The target was a DNA binding domain-containing protein of the excisionase family from Ruminococcus, or possibly one domain of it.

Target sequence: MLTREQKETMLNQILELMTAIAYDEPVENAPAPTEKKTEKVKMLTVKECTELIEGLSEHTVRMLVAQNKIKYIRTGEGVRGKILVNKADLLNYFQN

Starting nanobody, numbered sequentially along the chain: EVQLVESGGGLVQAGGSLRLSCVASGITIKNGEMAWYRQPPGNERDWVATIIMHHTLYADSVKGRFTVSRDNAKNTLYLQMNSLEPEDTATYYCWDNAHKIWGQGTLVTVSS

Backbone model:
């Protein structure tokens, strides 16, 4: 039976090994130090939606938007604004 | 030769039902986006329903009354039309988005 202190020591060693494996990549220069790499929301144009989902037409993307099946925003003024579609919602819609 | 052929149209009384078929030849229609459109007499062609993979979308005017489906084994797209109204009178067309082709159309007439 391991003591609490032995368990903590072993967990730290395991974490160090996992970190070494995960980050055992060649060191690179970082030309852009402050970019957001973990952004979870990406918006797509109608055309980009059709490129992401094989076979999908622009008409169908517009119908999904019009029927509130997927999250979107309009840029610009009124109904003539560009439609931007939430990528995650688009993917979730077609997964189900 | 790639071809879509619709059938199943005809004359039906208001409140009745029809099932339209669109048989594809020269292509496989599995998973691709396909749609039904209709052209009322003297009017422009209107979107009715779409199927892509297993997802379906409907125009508001037909929601709850029409059902689009696809039989991959028969390479056939269907439109089940229930509770038909005189306003549903039109030539119905099958559309395949992958190949950008229309069928020849099948006439549906709904009498009051």
């Amino acid at each position: 039976m391991l003591t609490r202190e032995q368990k903590e020591t072993m967990l730290n060693q395991i974490l160090e090994l996992m970190t070494a494996i995960a980050y055992d990549e060649p060191v690179e220069n970082a030309p852009a130090p402050t970019e957001k790499k973990t952004e979870k929301v990406k918006m797509l144009t109608v055309k980009e939606c059709t490129e992401l989902i094989e076979g999908l037409s622009e008409h169908t993307v517009r119908m999904l938007v019009a029927q509130n099946k997927i999250k979107y925003i309009r840029t610009g003024e009124g109904v003539r604004g560009k439609i931007l579609v939430n990528k995650a919602d688009l993917l979730n819609y077609f997964q189900n | 030769e790639v071809q879509l052929v619709e059938s199943g149209g005809g004359l039906v009384q208001a409140g009745g039902s029809l099932r339209l078929s669109c048989v594809a030849s020269g292509i496989t229609i599995k998973n691709g986006e396909m749609a039904w459109y209709r052209q009322p007499p003297g009017n422009e062609r209107d979107w009715v329903a779409t199927i892509i993979m297993h997802h379906t979308l409907y125009a508001d005017s037909v929601k709850g009354r029409f059902t689009v489906s696809r039989d991959n084994a028969k390479n056939t797209l269907y439109l089940q039309m229930n509770s038909l109204e005189p306003e549903d009178t039109a030539t119905y067309y099958c559309w395949d988005n992958a190949h950008k082709i229309w069928g020849q159309g099948t006439l549906v007439t709904v009498s009051s």

All structures and binding changes here were computed, not measured, and reflect how a structure prediction model judged each variant's interface.

The first step put E33V into the starting nanobody, which served as the template, and gave a far poorer predicted binder. In CDR1, E33 had hydrogen-bonded to the target's S57 and T60, and to the backbone of that serine. With valine, the model could not place the nanobody reliably. A short, nonpolar side chain cannot make these bonds, which probably anchored the complex.

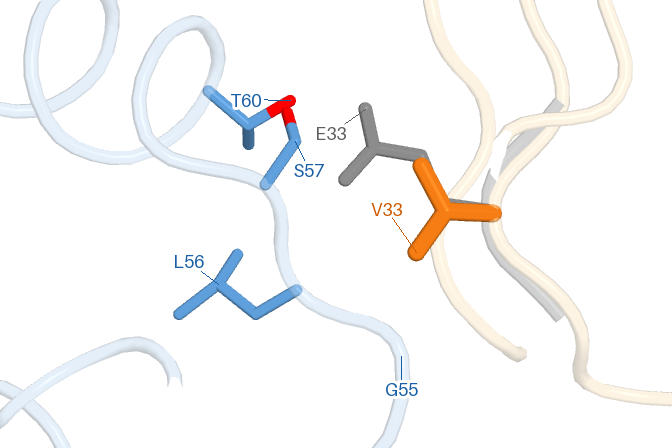
E33V overlaid on the template's pose near target S57 and T60, with the old side chain gray, the new one orange and target residues blue. These views use one predicted model apiece and draw its polar contacts as dashes; a bond that most other predictions lack is treated as absent in the text.

With Y58H + N97Q, predicted binding was about unchanged, and the template stayed. Binder position 58, in CDR2, bonded to target Q67 through its backbone, which histidine did as well. In CDR3, N97 had hydrogen-bonded to the backbone of target G55, whereas the longer glutamine rested against target S57. That particular bond therefore seemed replaceable.

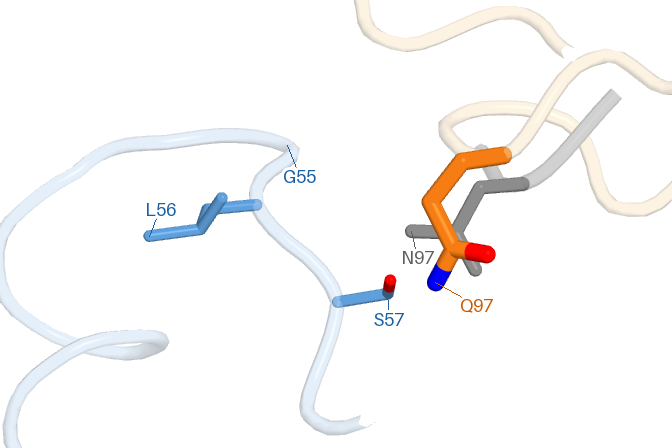
N97Q beside target G55, L56 and S57.

N97K alone made a much poorer predicted binder. The asparagine's bond to target G55 gave way to an uncertain docking. Since glutamine had done without that bond, lysine's length or positive charge may have been the difficulty beside this target loop.

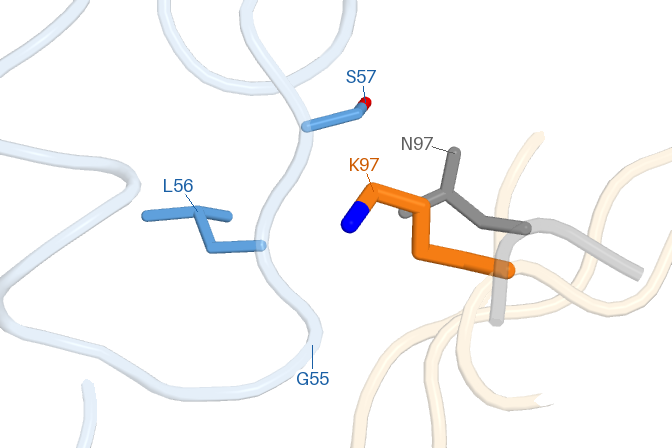
N97K with target residues G55 to S57.

The pair E33D + I52L yielded a poorer predicted binder. E33 had bonded to target S57 and T60, and I52 in CDR2 had packed against target L56 and F94; the variant had no dependable pose. Aspartate keeps the charge with less reach, and leucine keeps the hydrophobicity with different branching. Either change could have spoiled a close fit.

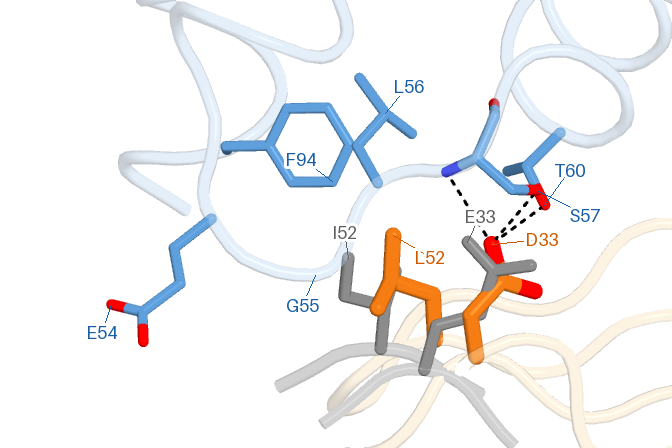
E33D + I52L among target L56, S57, T60 and F94.

Y58L was neither a better nor a poorer predicted binder, and was not carried forward. Leucine kept the backbone hydrogen bond to target Q67, so the tyrosine ring appeared to contribute little.

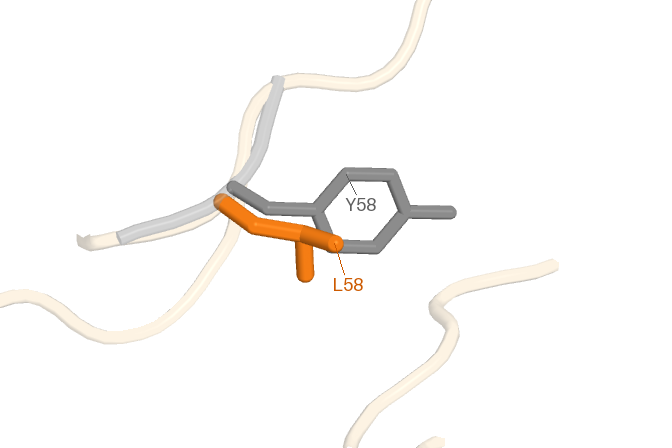
Y58L, with no target residue close enough to draw.

A far poorer predicted binder came from E33N + A59V. Binder A59, in CDR2, had no steady contact with the target, while E33 had held target S57 and T60. The variant's placement was unreliable. Asparagine is polar but shorter than glutamate and uncharged, so losing those bonds was a plausible cause, though the valine could not be cleared.

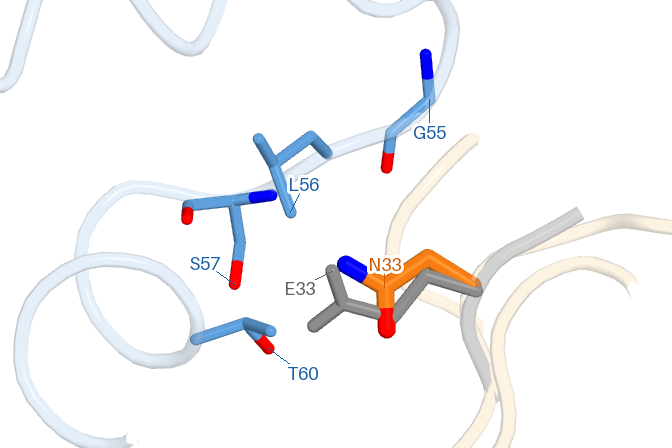
E33N overlaid on the template's pose near target S57 and T60.

The next step, I52E + L57Y, also produced a much poorer predicted binder. Binder I52 had lain against target L56 and F94, and binder L57 against target L64 and K69, but no clear binding mode remained. A carboxylate would be costly to bury against hydrophobic residues, and tyrosine may have crowded the leucine's site. Their effects were not separated.

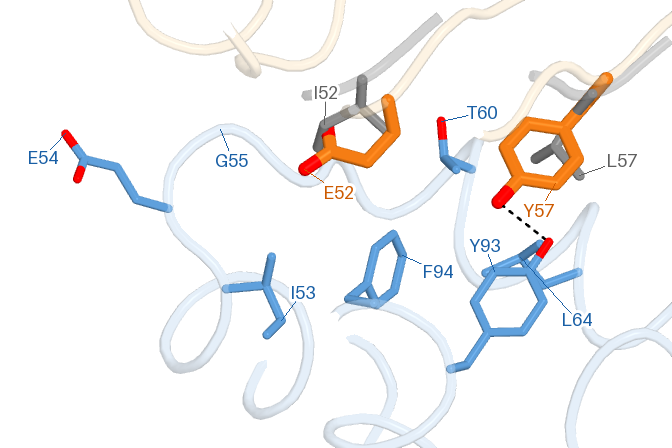
I52E + L57Y near target T60, L64, Y93 and F94.

Combining H55P + L57D left the nanobody a far poorer predicted binder. In CDR2, H55 had packed on target Y93 and F94 and hydrogen-bonded to the Y93 backbone, while L57 had covered target L64. The model found no convincing arrangement for the variant. Proline cannot donate that bond and may bend the loop, and aspartate suits a hydrophobic surface badly.

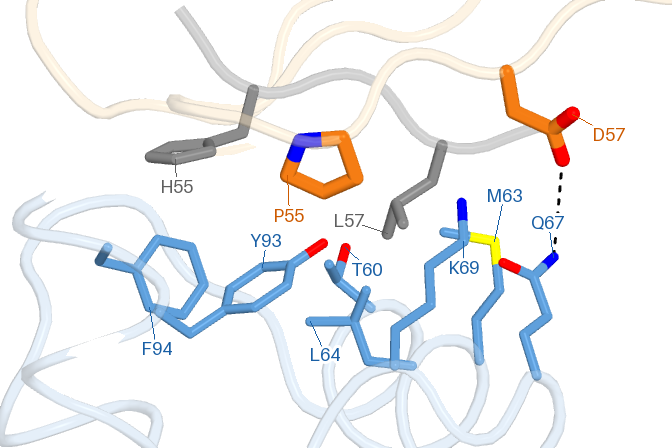
H55P + L57D with target L64, K69, Y93 and F94.

Y58N came out about level with the template in predicted binding and was not kept. The backbone bond to target Q67 survived again. Aromatic, aliphatic and small polar residues had all served here, as expected for a contact that needs no particular side chain.

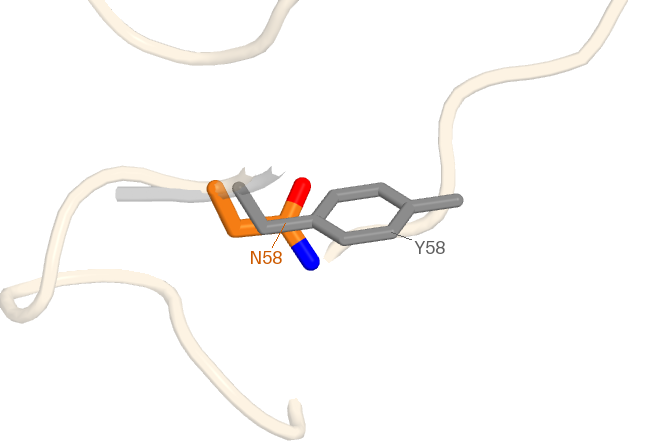
Y58N, with no target residue within drawing range.

L57A + N97Y was a much poorer predicted binder. The binder's leucine had packed on target L64 and K69, and its asparagine had bonded to target G55; afterward the pose was uncertain. Alanine may have left a gap at one site, or tyrosine may have been too bulky at the other.

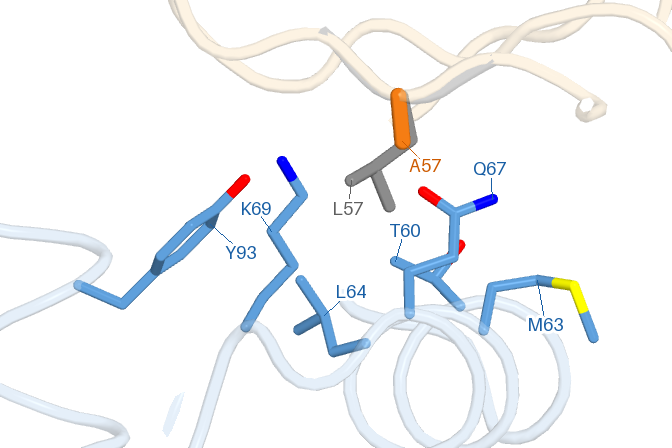
L57A overlaid on the template's pose near target M63, L64 and K69.

From T56A + N97G came another far poorer predicted binder. Binder T56, in CDR2, had only grazed target Y93, whereas N97 had bonded to target G55. The variant could not be docked with confidence. Glycine removes the side chain and loosens the backbone, making it a likely suspect, although the threonine may have helped shape its own loop.

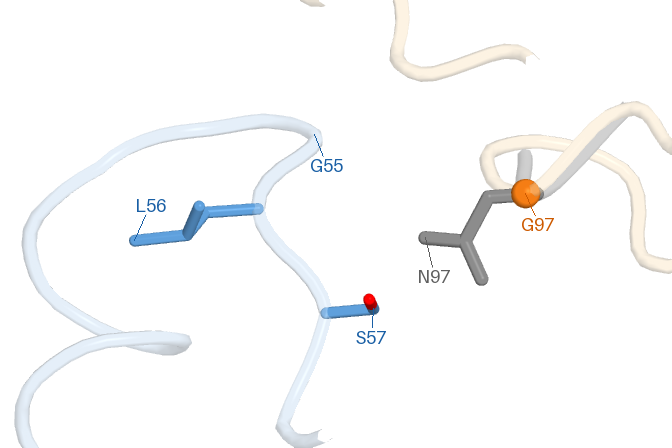
N97G next to target G55, L56 and S57.

The substitutions H55I + N97S made the design a markedly poorer predicted binder. Both original residues had bonded to the target's backbone, H55 at Y93 and N97 at G55, and the variant lacked a trustworthy pose. Isoleucine has no side-chain donor, and serine may have been too short to reach the target loop.

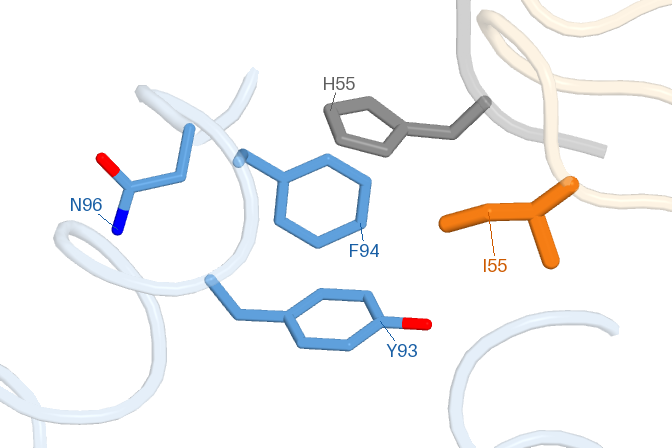
H55I near target Y93, F94 and N96.

H54S + H55R gave an essentially equal predicted binder, so the template stood. In CDR2, H54 had packed on the target's C-terminal N96 and bonded to its backbone, but serine hardly reached it. Arginine kept the contacts of binder H55 with target Y93 and F94, and added packing and a hydrogen bond at N96. Its long side chain may have made up for what the serine gave away.

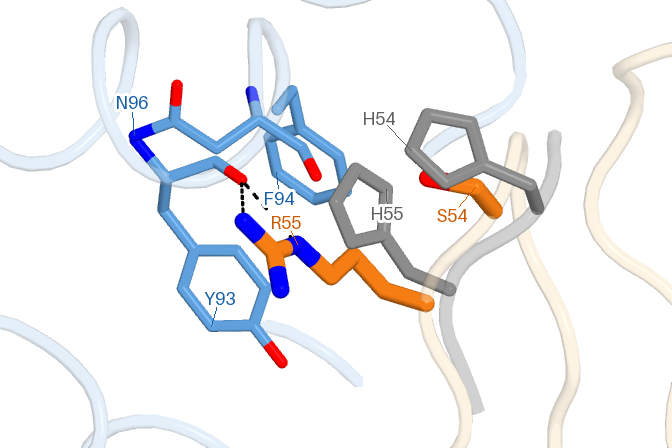
H54S + H55R beside target Y93, F94 and N96.

A59S + N97H gave a better predicted binder and became the template. Binder S59, like the alanine before it, made no lasting target contact. H97 traded the bond to target G55 for packing against target S57. A compact, polar ring may suit that surface, but glutamine had made a similar trade with no gain, and an indirect effect of S59 remained possible.

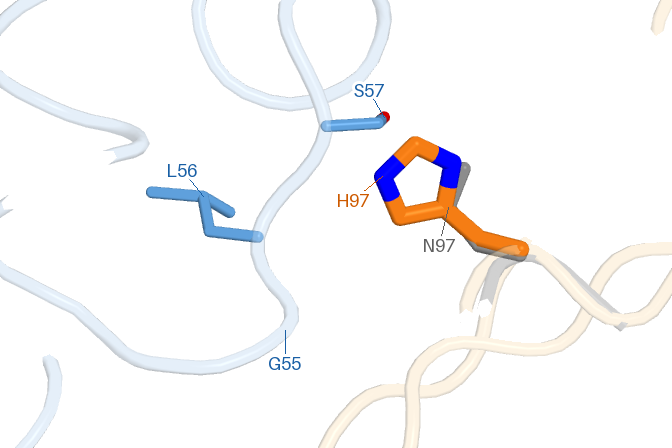
N97H alongside target G55, L56 and S57.

On this new template, L57G + Y58R was a far poorer predicted binder. Binder L57 had packed against target L64, and Y58 had bonded to target Q67; the variant's position was left in doubt. Because position 58 had tolerated varied residues, removing the leucine side chain was the likelier cause, though arginine was never tested alone.

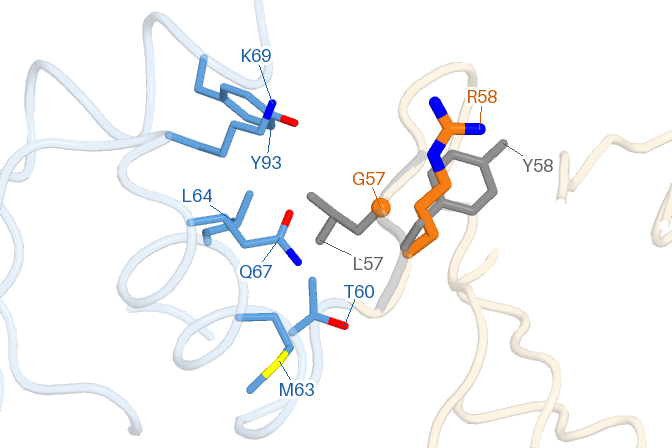
L57G + Y58R overlaid on the template's pose near target L64, Q67 and K69.

M53W + H97I resulted in a much poorer predicted binder. M53 in CDR2 had leaned on target F94, and H97 on target S57, but the model no longer settled on a pose. Tryptophan could have been too large beside the phenylalanine, and isoleucine too nonpolar for the serine's loop.

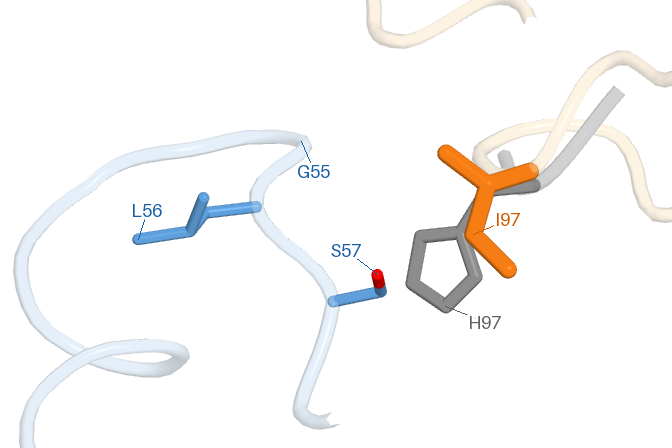
H97I with target G55, L56 and S57.

With M53R + H55R the nanobody was a better predicted binder, and both substitutions entered the template. Binder R53 still packed on target F94, and R55 kept the packing on target Y93 and F94 and the bond to the Y93 backbone. The neighboring binder H54 gained contact with F94. Arginine can lay its aliphatic stem against a ring while keeping its charged tip exposed, so the pair may have enclosed F94 more snugly. Neither could be credited alone.

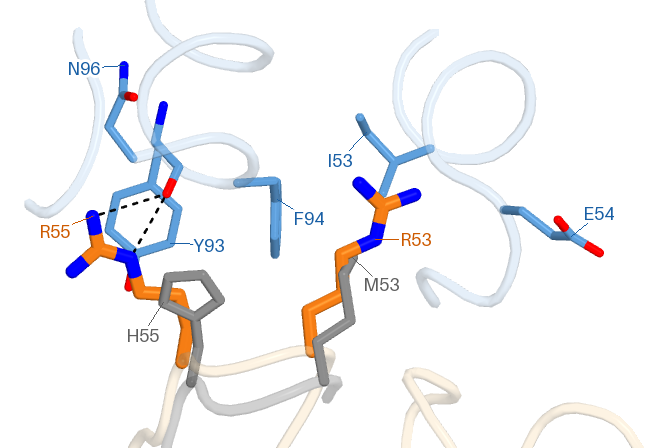
M53R + H55R around target E54, Y93, F94 and N96.

Adding G32K made a better predicted binder again, and it became the template. Neither glycine nor lysine at this CDR1 position touched the target consistently. However, binder R53 now hydrogen-bonded to the backbone of target E54 in place of resting on F94. The benefit was presumably indirect, perhaps because replacing a flexible glycine steadied the loop next to binder E33.

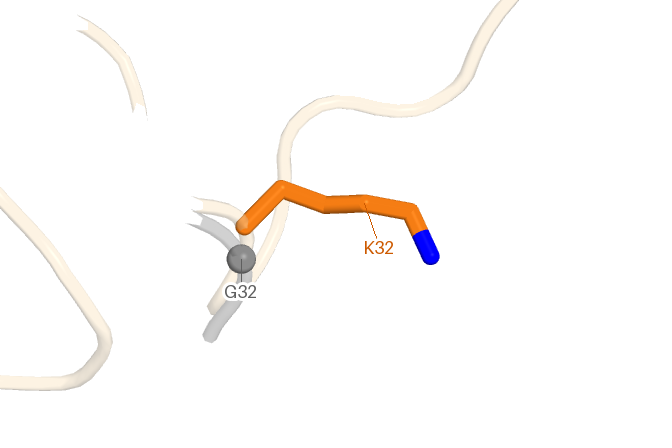
G32K, with no target residue near enough to be shown.

R53S + R55Y proved a far poorer predicted binder and was dropped. Binder S53 touched target F94 but lost the bond to target E54. Y55 packed on target L64, K69, Y93 and F94, yet no longer bonded to the Y93 backbone. Binder H54 lost its packing on target F94 and N96, while binder E33 gained packing on target T60, and binder L57 on target Q67 and K69. The added packing apparently did not repay the lost bonds and the looser hold on the target's C-terminus.

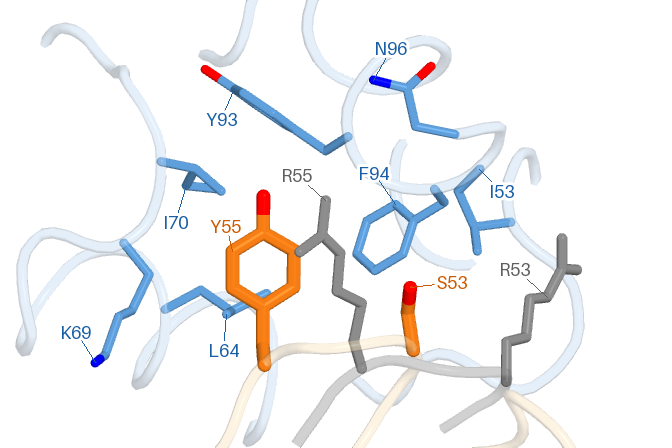
R53S + R55Y near target L64, K69, Y93, F94 and N96.

The best design overall carried G32K + M53R + H55R + A59S + N97H. It was a far better predicted binder than the starting nanobody, with a confidently modelled interface.

Final sequence: EVQLVESGGGLVQAGGSLRLSCVASGITIKNKEMAWYRQPPGNERDWVATIIRHRTLYSDSVKGRFTVSRDNAKNTLYLQMNSLEPEDTATYYCWDHAHKIWGQGTLVTVSS

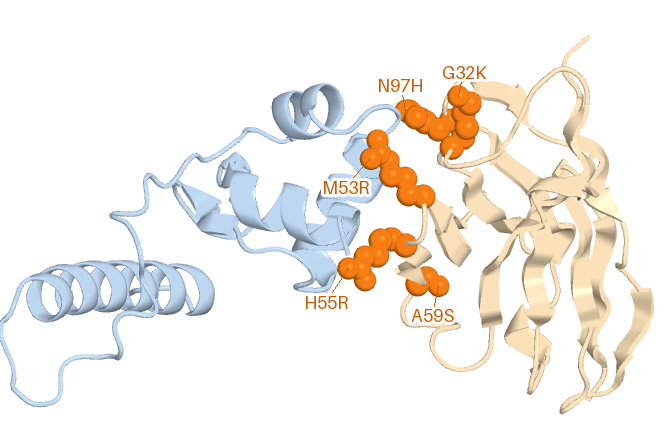
The whole final complex, with the target pale blue, the binder pale orange and the side chains that differ from the start as orange spheres.

Taken together, the predictions favored a polar anchor next to a hydrophobic center. The anchor was binder E33, bonded to target S57 and T60, and every variant that replaced it fared worse. In the center, binder I52 packed on target L56 and F94, and binder L57 on target M63 and L64. Medium-sized aliphatic residues were favored at both, although their replacements were only tried in pairs. The binder's framework W47, never varied, lay against target H59 and M63.

Around that center, the predictions favored side chains able both to pack and to donate hydrogen bonds to the target's backbone. Binder R53 reached target E54, binder H54 reached target N96, and arginine or histidine at binder position 55 reached target Y93. At binder position 97, histidine appeared in the best design, and asparagine and glutamine were workable. Lysine was favored at binder position 32 despite making no steady contact, while position 58 accepted several side chains because it met target Q67 through its backbone.

The clearest things to avoid, by these predictions, were valine at binder position 33 and lysine at 97. The paired substitutions also argued, less directly, against shortening E33, putting acidic residues at 52 or 57, shrinking L57, removing the backbone-directed bond at 55, and using very small, bulky or purely hydrophobic residues at 97.